# Varying a minibinder against a SOUL heme-binding protein

The target is a SOUL heme-binding protein from Actinomycetes, or possibly one domain of it. Its binding site combines a largely nonpolar helical surface, edged with acidic side chains, with nearby strands and loops that carry aromatic residues and arginines.

Target sequence: MTEQQPYRVVARHPGFELRRYPAHLVAEVRAEGAFEQAALDAFGPLGAYVGGANRSRQAIAPGTGPETIALTAPFVQEEGDRPDHWLAWLVMPAGFTPDTLPEPADPRVHTRVVPEQLAAAVRFTGRWTAGAFDRRAIALGRAVTAVGLRPAGAVRYARFDRPWKPWFLRHNEVVLPIAE

The binder is a three-helix protein of 68 residues.

Starting sequence: DAREARLFELAFDARYLFVELVQDGTRENLDRFIAALDEADRRSRDHPKVQAYVDEIARDFRERFGLQ

Modelled complex:
């Protein structure tokens, strides 16, 4: 069973949940191109990282070799500050700390701590297309503003399922950080 | 645009299944990976950008599991 990113539901509103995501570690890559191409481009290096393209940071013998990191849910894609520029990431398993998370071998892959944050989220079923996610992002932004909340970052597109899950059974989310 | 997006999704499926195969080398995961890569390959024959990703995935498979 794939580990999922934890959160706490703070409130339920028409059209979304307000959630508190605890601080977490990510492995991230910048990618360019259309939404679907960028996802593919990013998942190559991220997949390699969790599959062993890394160096363990365990204290006894620095550089002791590669470590397999379990895939988690979701795979996240966030639009950058320009069209066709993306930041994509995997959430690292909860057992890692900044001191224990393996160092990436590929210079395109970076790790960072994401602080605890408030965010609005909506779950939906469907295919992993730009159009499907965009429609839900627009609806989420409107719903958030309608209740007086303020967005505090770029919209995130989250894929929770393995590719063999039929599209009509997939767990997808749009997540929008909210100002405190 | 719609067709191209679909071709990239097929290749993404194959890449994801390759990562899962690396982490869990069951026959079931192997069969899913092969089917996904073959579909991506067949559908993208006339699309050089997607074909390049398909070729990269196939090369990575050979290096990890094939002629090792």

All structures and outcomes here are computed rather than measured, so real binding may differ. Each step makes one or more replacements in the parent, meaning the best design so far.

## 1. F8->M

Q: Binder F8, in helix 1, rests against target E36, Q37 and L40. The replacement F8->M would impair recognition of the target. True?

A: True, recognition is predicted to be impaired, and the parent keeps F8. The variant has no reliable placement on the target, so its contacts are unknown. A flexible methionine may cover this helical patch less well than a flat aromatic ring.

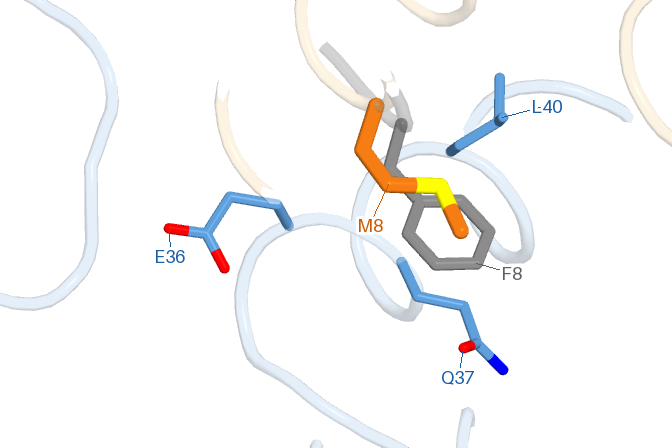
F8->M beside target E36, Q37 and L40, with the old side chain in gray, the new one in orange and target residues in blue. Each close-up shows one of several predicted models, with close polar atoms joined by dashes; the text goes by what most predictions agree on, which may be fewer bonds.

## 2. Q23->L

Q: Binder Q23, near the end of helix 1, hydrogen-bonds to the backbone of target V50, I69 and L71 and touches T68. What would you expect from Q23->L?

A: Expect much stronger binding, probably. This variant becomes the parent. L23 nestles against target V50, T68 and L71, and binder V22 gains a contact with target G51. Burying leucine among these mostly nonpolar side chains seems worth more than the lost hydrogen bonds, which must compete with water.

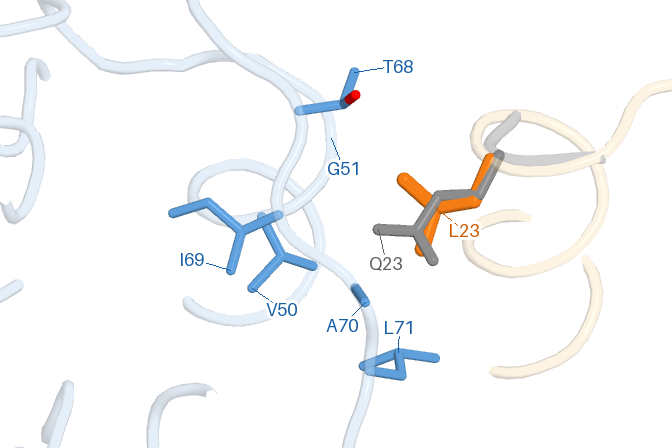
Q23->L among target V50, G51, T68, I69 and L71.

## 3. E9->Y

Q: Binder E9, in helix 1, forms a salt bridge with target R170 in the starting design, but in the parent it lies near the like charge of target E36. Does the E9->Y variant hold on more tightly?

A: Seemingly not; its predicted grip loosens sharply, and E9 stays. No dependable complex emerges. Removing a repulsion sounds helpful, but the ring may be too bulky here, or the glutamate may contribute something its contacts do not reveal.

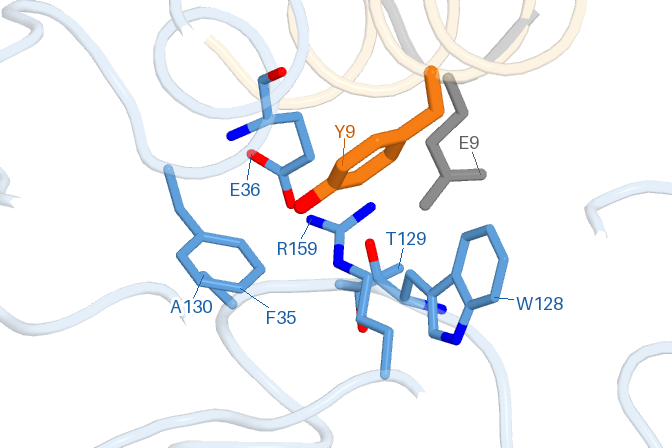
E9->Y laid onto the parent's pose, near target E36, W128, T129 and R159.

## 4. F12->Y

Q: Binder F12, midway along helix 1, sits among target A39, L40, F43, F75 and W128. Does the F12->Y variant gain or lose affinity?

A: It loses a great deal of predicted affinity, so F12 remains. Where the variant would sit is unclear. The added hydroxyl may be hard to accommodate in these nonpolar surroundings, at least in this parent.

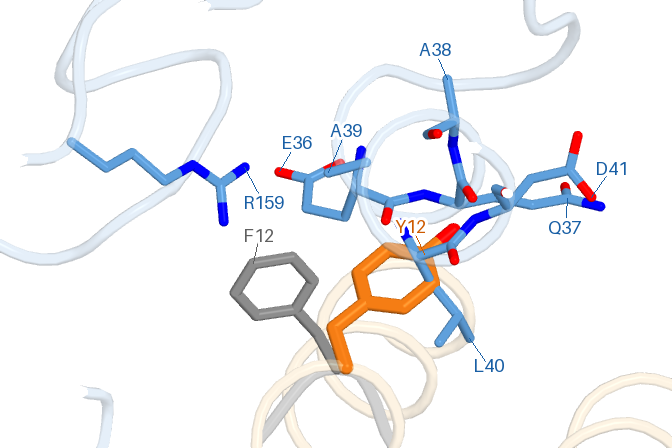
F12->Y overlaid on the parent's pose, with target E36, A39, L40 and R159.

## 5. E9->V

Q: Binder E9 still lies close to the negative charge of target E36. Can the E9->V variant, with its small neutral side chain, out-bind the parent?

A: No, it is predicted to fall far short and is set aside. Its binding geometry is unresolved. Valine suits helices poorly, but since small and large side chains both fare badly, loss of the glutamate itself is the simpler inference.

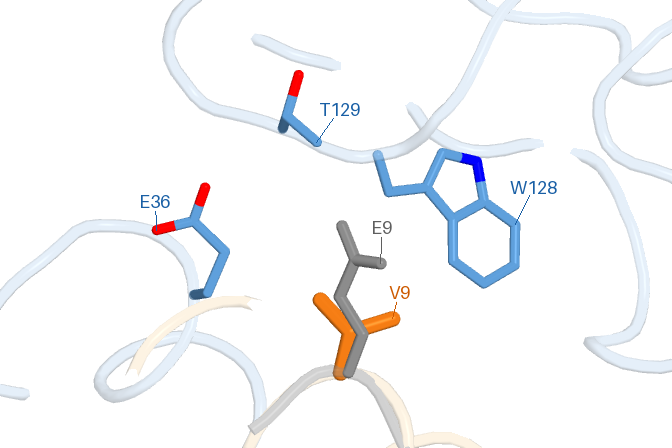
E9->V placed on the parent's pose, near target E36, W128 and T129.

## 6. E9->H

Q: Histidine offers a polar, mostly uncharged alternative to binder E9 beside target E36. E9->H would impair recognition of the target. True?

A: True, modelled recognition is severely impaired, and the parent is unchanged. No trustworthy bound arrangement appears, so polarity alone seems insufficient. The negative charge may be useful near the target's arginines, though the parent's contacts do not explain the preference.

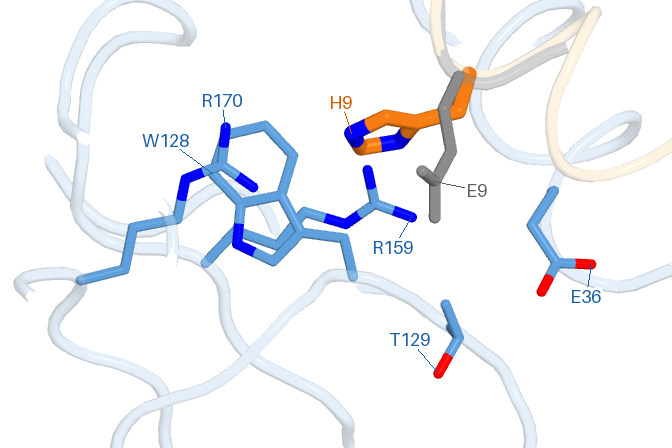
E9->H laid onto the parent's pose, with target E36, W128, R159 and R170.

## 7. D13->E

Q: Binder D13, in helix 1, leans on P163 in a target loop. What would you expect from D13->E, which keeps the charge and adds one methylene group?

A: Expect much weaker binding, likely. D13 is retained. The variant cannot be placed with any certainty, but the result suggests that the fit against this loop depends on side-chain length, which even a conservative replacement can upset.

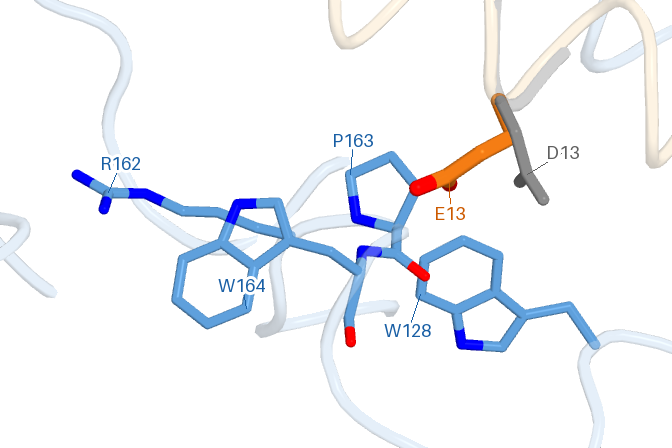
D13->E overlaid on the parent's pose, near target W128, R162, P163 and W164.

## 8. E20->Q

Q: Binder E20, in helix 1, lies against target R162 and forms a salt bridge with it. Does the E20->Q variant hold on more tightly?

A: Seemingly not; its computed grip is far looser, so E20 stays. There is no credible complex to inspect. Glutamine has nearly the same shape but no charge, which points to the salt bridge as the important loss.

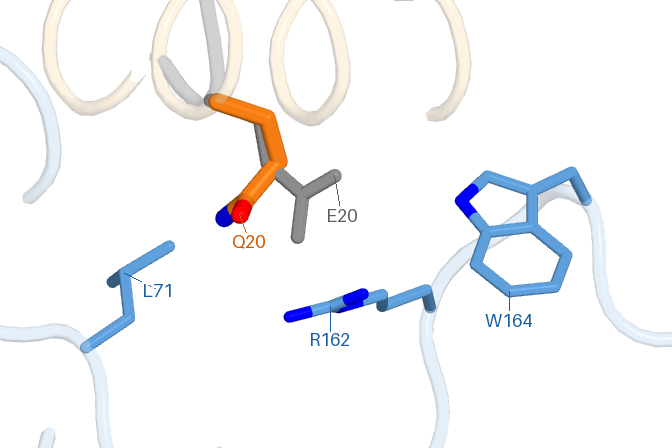
E20->Q placed on the parent's pose, with target L71, R162 and W164.

## 9. R64->E

Q: Binder R64, in helix 3, hydrogen-bonds to the backbone of target G51. Tell me whether the R64->E variant gains or loses affinity.

A: It loses predicted affinity heavily and is dropped. Its position on the target is uncertain. Glutamate cannot donate a hydrogen bond to a backbone carbonyl as arginine can, so the replacement probably releases an anchor at this edge of the site.

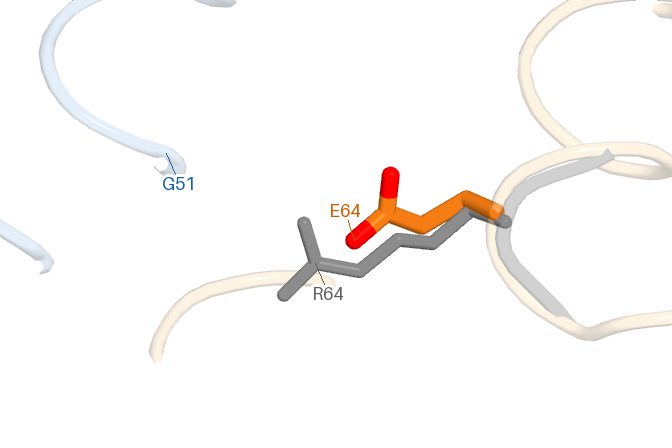
R64->E laid onto the parent's pose, beside target G51.

## 10. Y16->W and E20->K

Q: In binder helix 1, Y16 touches target F43, L71, R162 and P163, while E20 pairs with that same R162. Can a variant with both Y16->W and E20->K out-bind the parent?

A: No, it falls far short in the prediction, and neither replacement is kept. No convincing binding mode is found. Lysine probably repels target R162, consistent with step 8, and tryptophan may crowd its neighbours, but their effects cannot be separated here.

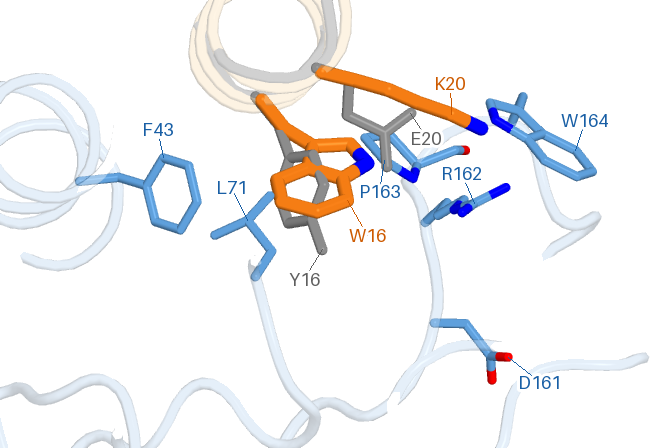
Y16->W and E20->K overlaid on the parent's pose, with target F43, L71, R162 and P163.

## 11. F61->Y

Q: Binder F61, in helix 3, makes no consistent contact with the target. F61->Y would impair recognition. True?

A: Not true; predicted recognition improves, and this variant becomes the parent, carrying L23 and Y61. The tyrosine has no lasting contact with the target either, so contacts do not explain the gain. An effect on how the binder's helices sit together is one possibility.

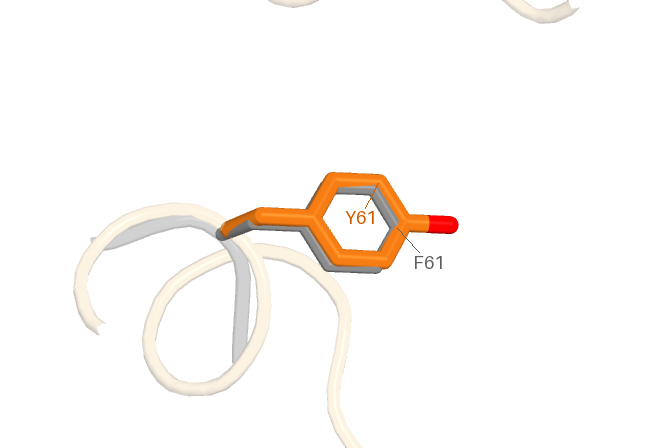
F61->Y, with no target residue close enough to be drawn.

## 12. V19->Q

Q: Binder V19, in helix 1, fits against target F43, G47 and L71. What would you expect from V19->Q?

A: Expect far weaker binding, most likely. V19 stays. The variant yields no reliable picture of the interface. Target G47 has no side chain and lets the binder approach closely, so a longer, polar glutamine plausibly lacks both room and hydrogen-bonding partners.

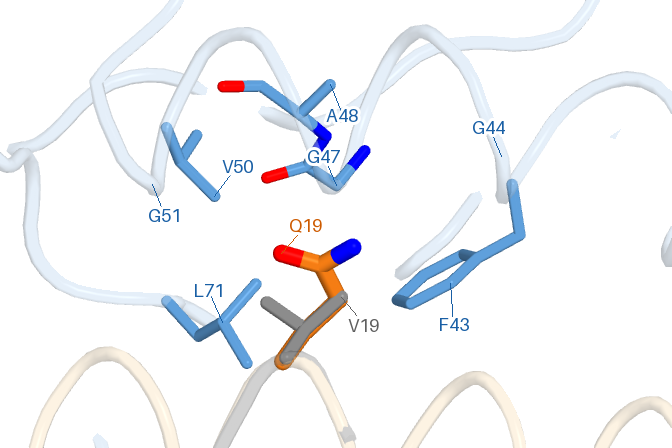
V19->Q placed on the parent's pose, among target F43, G44, G47, V50 and L71.

## 13. F8->Y

Q: The ring of binder F8 still covers target E36, Q37 and L40. Does the F8->Y variant hold on more tightly?

A: Seemingly not; its modelled grip stays similar, and the parent keeps F8. Y8 touches the same target residues. Taken with step 1, this suggests that the aromatic ring matters, while a hydroxyl is tolerated on this partly polar patch.

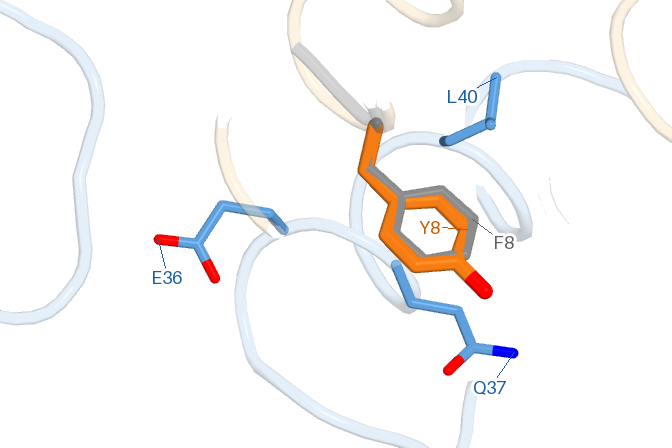
F8->Y beside target E36, Q37 and L40.

## 14. I34->L and Y53->R

Q: Binder I34, in helix 2, has no regular target contact, while Y53, in helix 3, lies against target L40 and D41 and hydrogen-bonds to D41. Tell me whether the variant with I34->L and Y53->R gains or loses affinity.

A: It gains predicted affinity, and both replacements pass into the parent. R53 maintains the contact with target L40 and forms a salt bridge with D41, while L34 stays out of the interface. The charge pair is a plausible cause, but leucine may also stabilize helix 2, and neither replacement is tested alone.

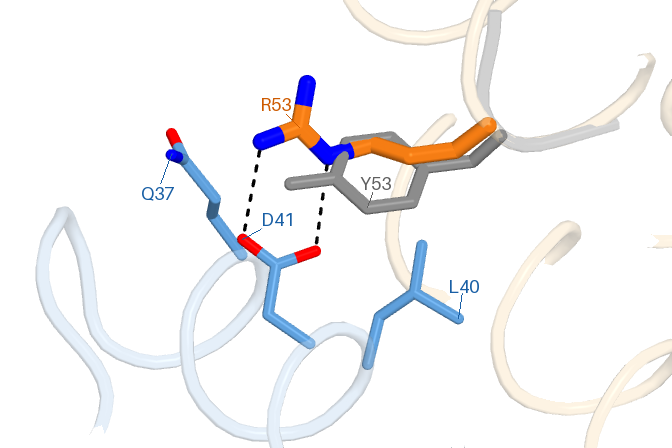
Y53->R beside target Q37, L40 and D41.

## 15. F12->Y

Q: In the current parent, binder F12 contacts target A39, F43, F75, W128 and R159. Can the F12->Y variant out-bind this parent?

A: No, it is predicted to tie, so F12 stays. Y12 keeps those contacts and also reaches target L40. The same replacement is very costly in step 4, before L34, R53 and Y61 are present. Perhaps a better-anchored binder can absorb the hydroxyl's cost, though the contacts do not settle why.

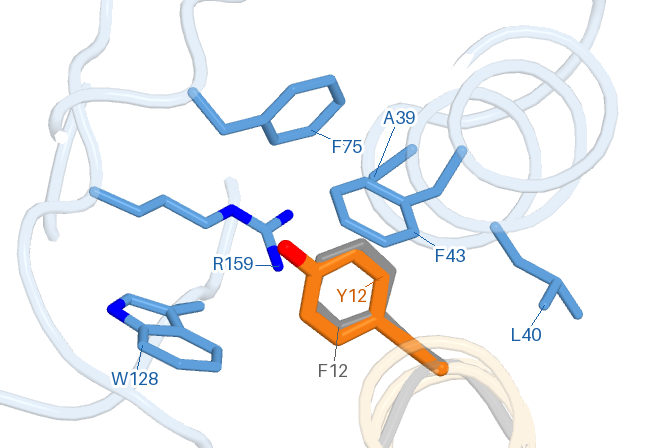
F12->Y among target A39, L40, F43, F75, W128 and R159.

## The best design

The best design is the variant from step 14, which combines Q23->L, I34->L, Y53->R and F61->Y. Its predicted binding is far better than that of the starting design, and its interface is modelled with confidence.

Final sequence: DAREARLFELAFDARYLFVELVLDGTRENLDRFLAALDEADRRSRDHPKVQARVDEIARDYRERFGLQ

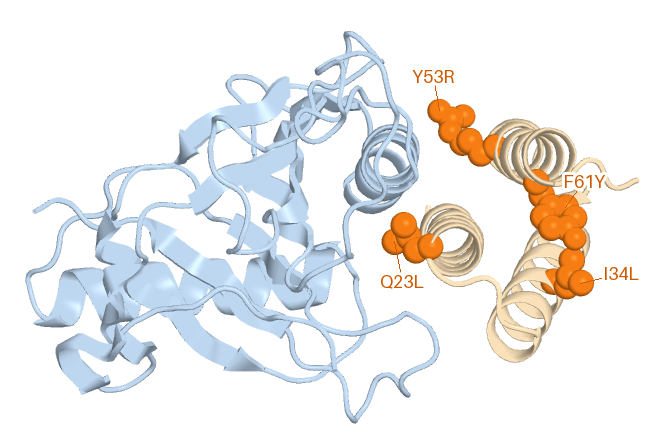
The whole final complex, with the target in pale blue, the binder in pale orange and the side chains that differ from the start as orange spheres.

## What this target wants from a binder

The predictions favor an interface carried by binder helix 1, with aromatic and other nonpolar side chains along one face. Position 8 suits an aromatic ring over target L40, and position 12 suits one against target F43, F75 and W128, with phenylalanine the more dependable choice there. Binder Y16 spans target F43 and P163, although it is never varied alone. Position 19 favors compact, nonpolar valine opposite target G47, and position 23 favors leucine against target V50 and L71.

Around that face, the predictions favor binder E20 paired with target R162, a short aspartate at position 13, glutamate at position 9 and R64 reaching the backbone of target G51. They also favor binder R53 beside target D41, at least together with binder L34, and tyrosine at position 61 despite its lack of steady contact.

They argue against removing or reversing the charges at binder positions 9, 20 and 64, lengthening the side chain at 13, placing glutamine at 19 or 23, and giving up the ring at 8.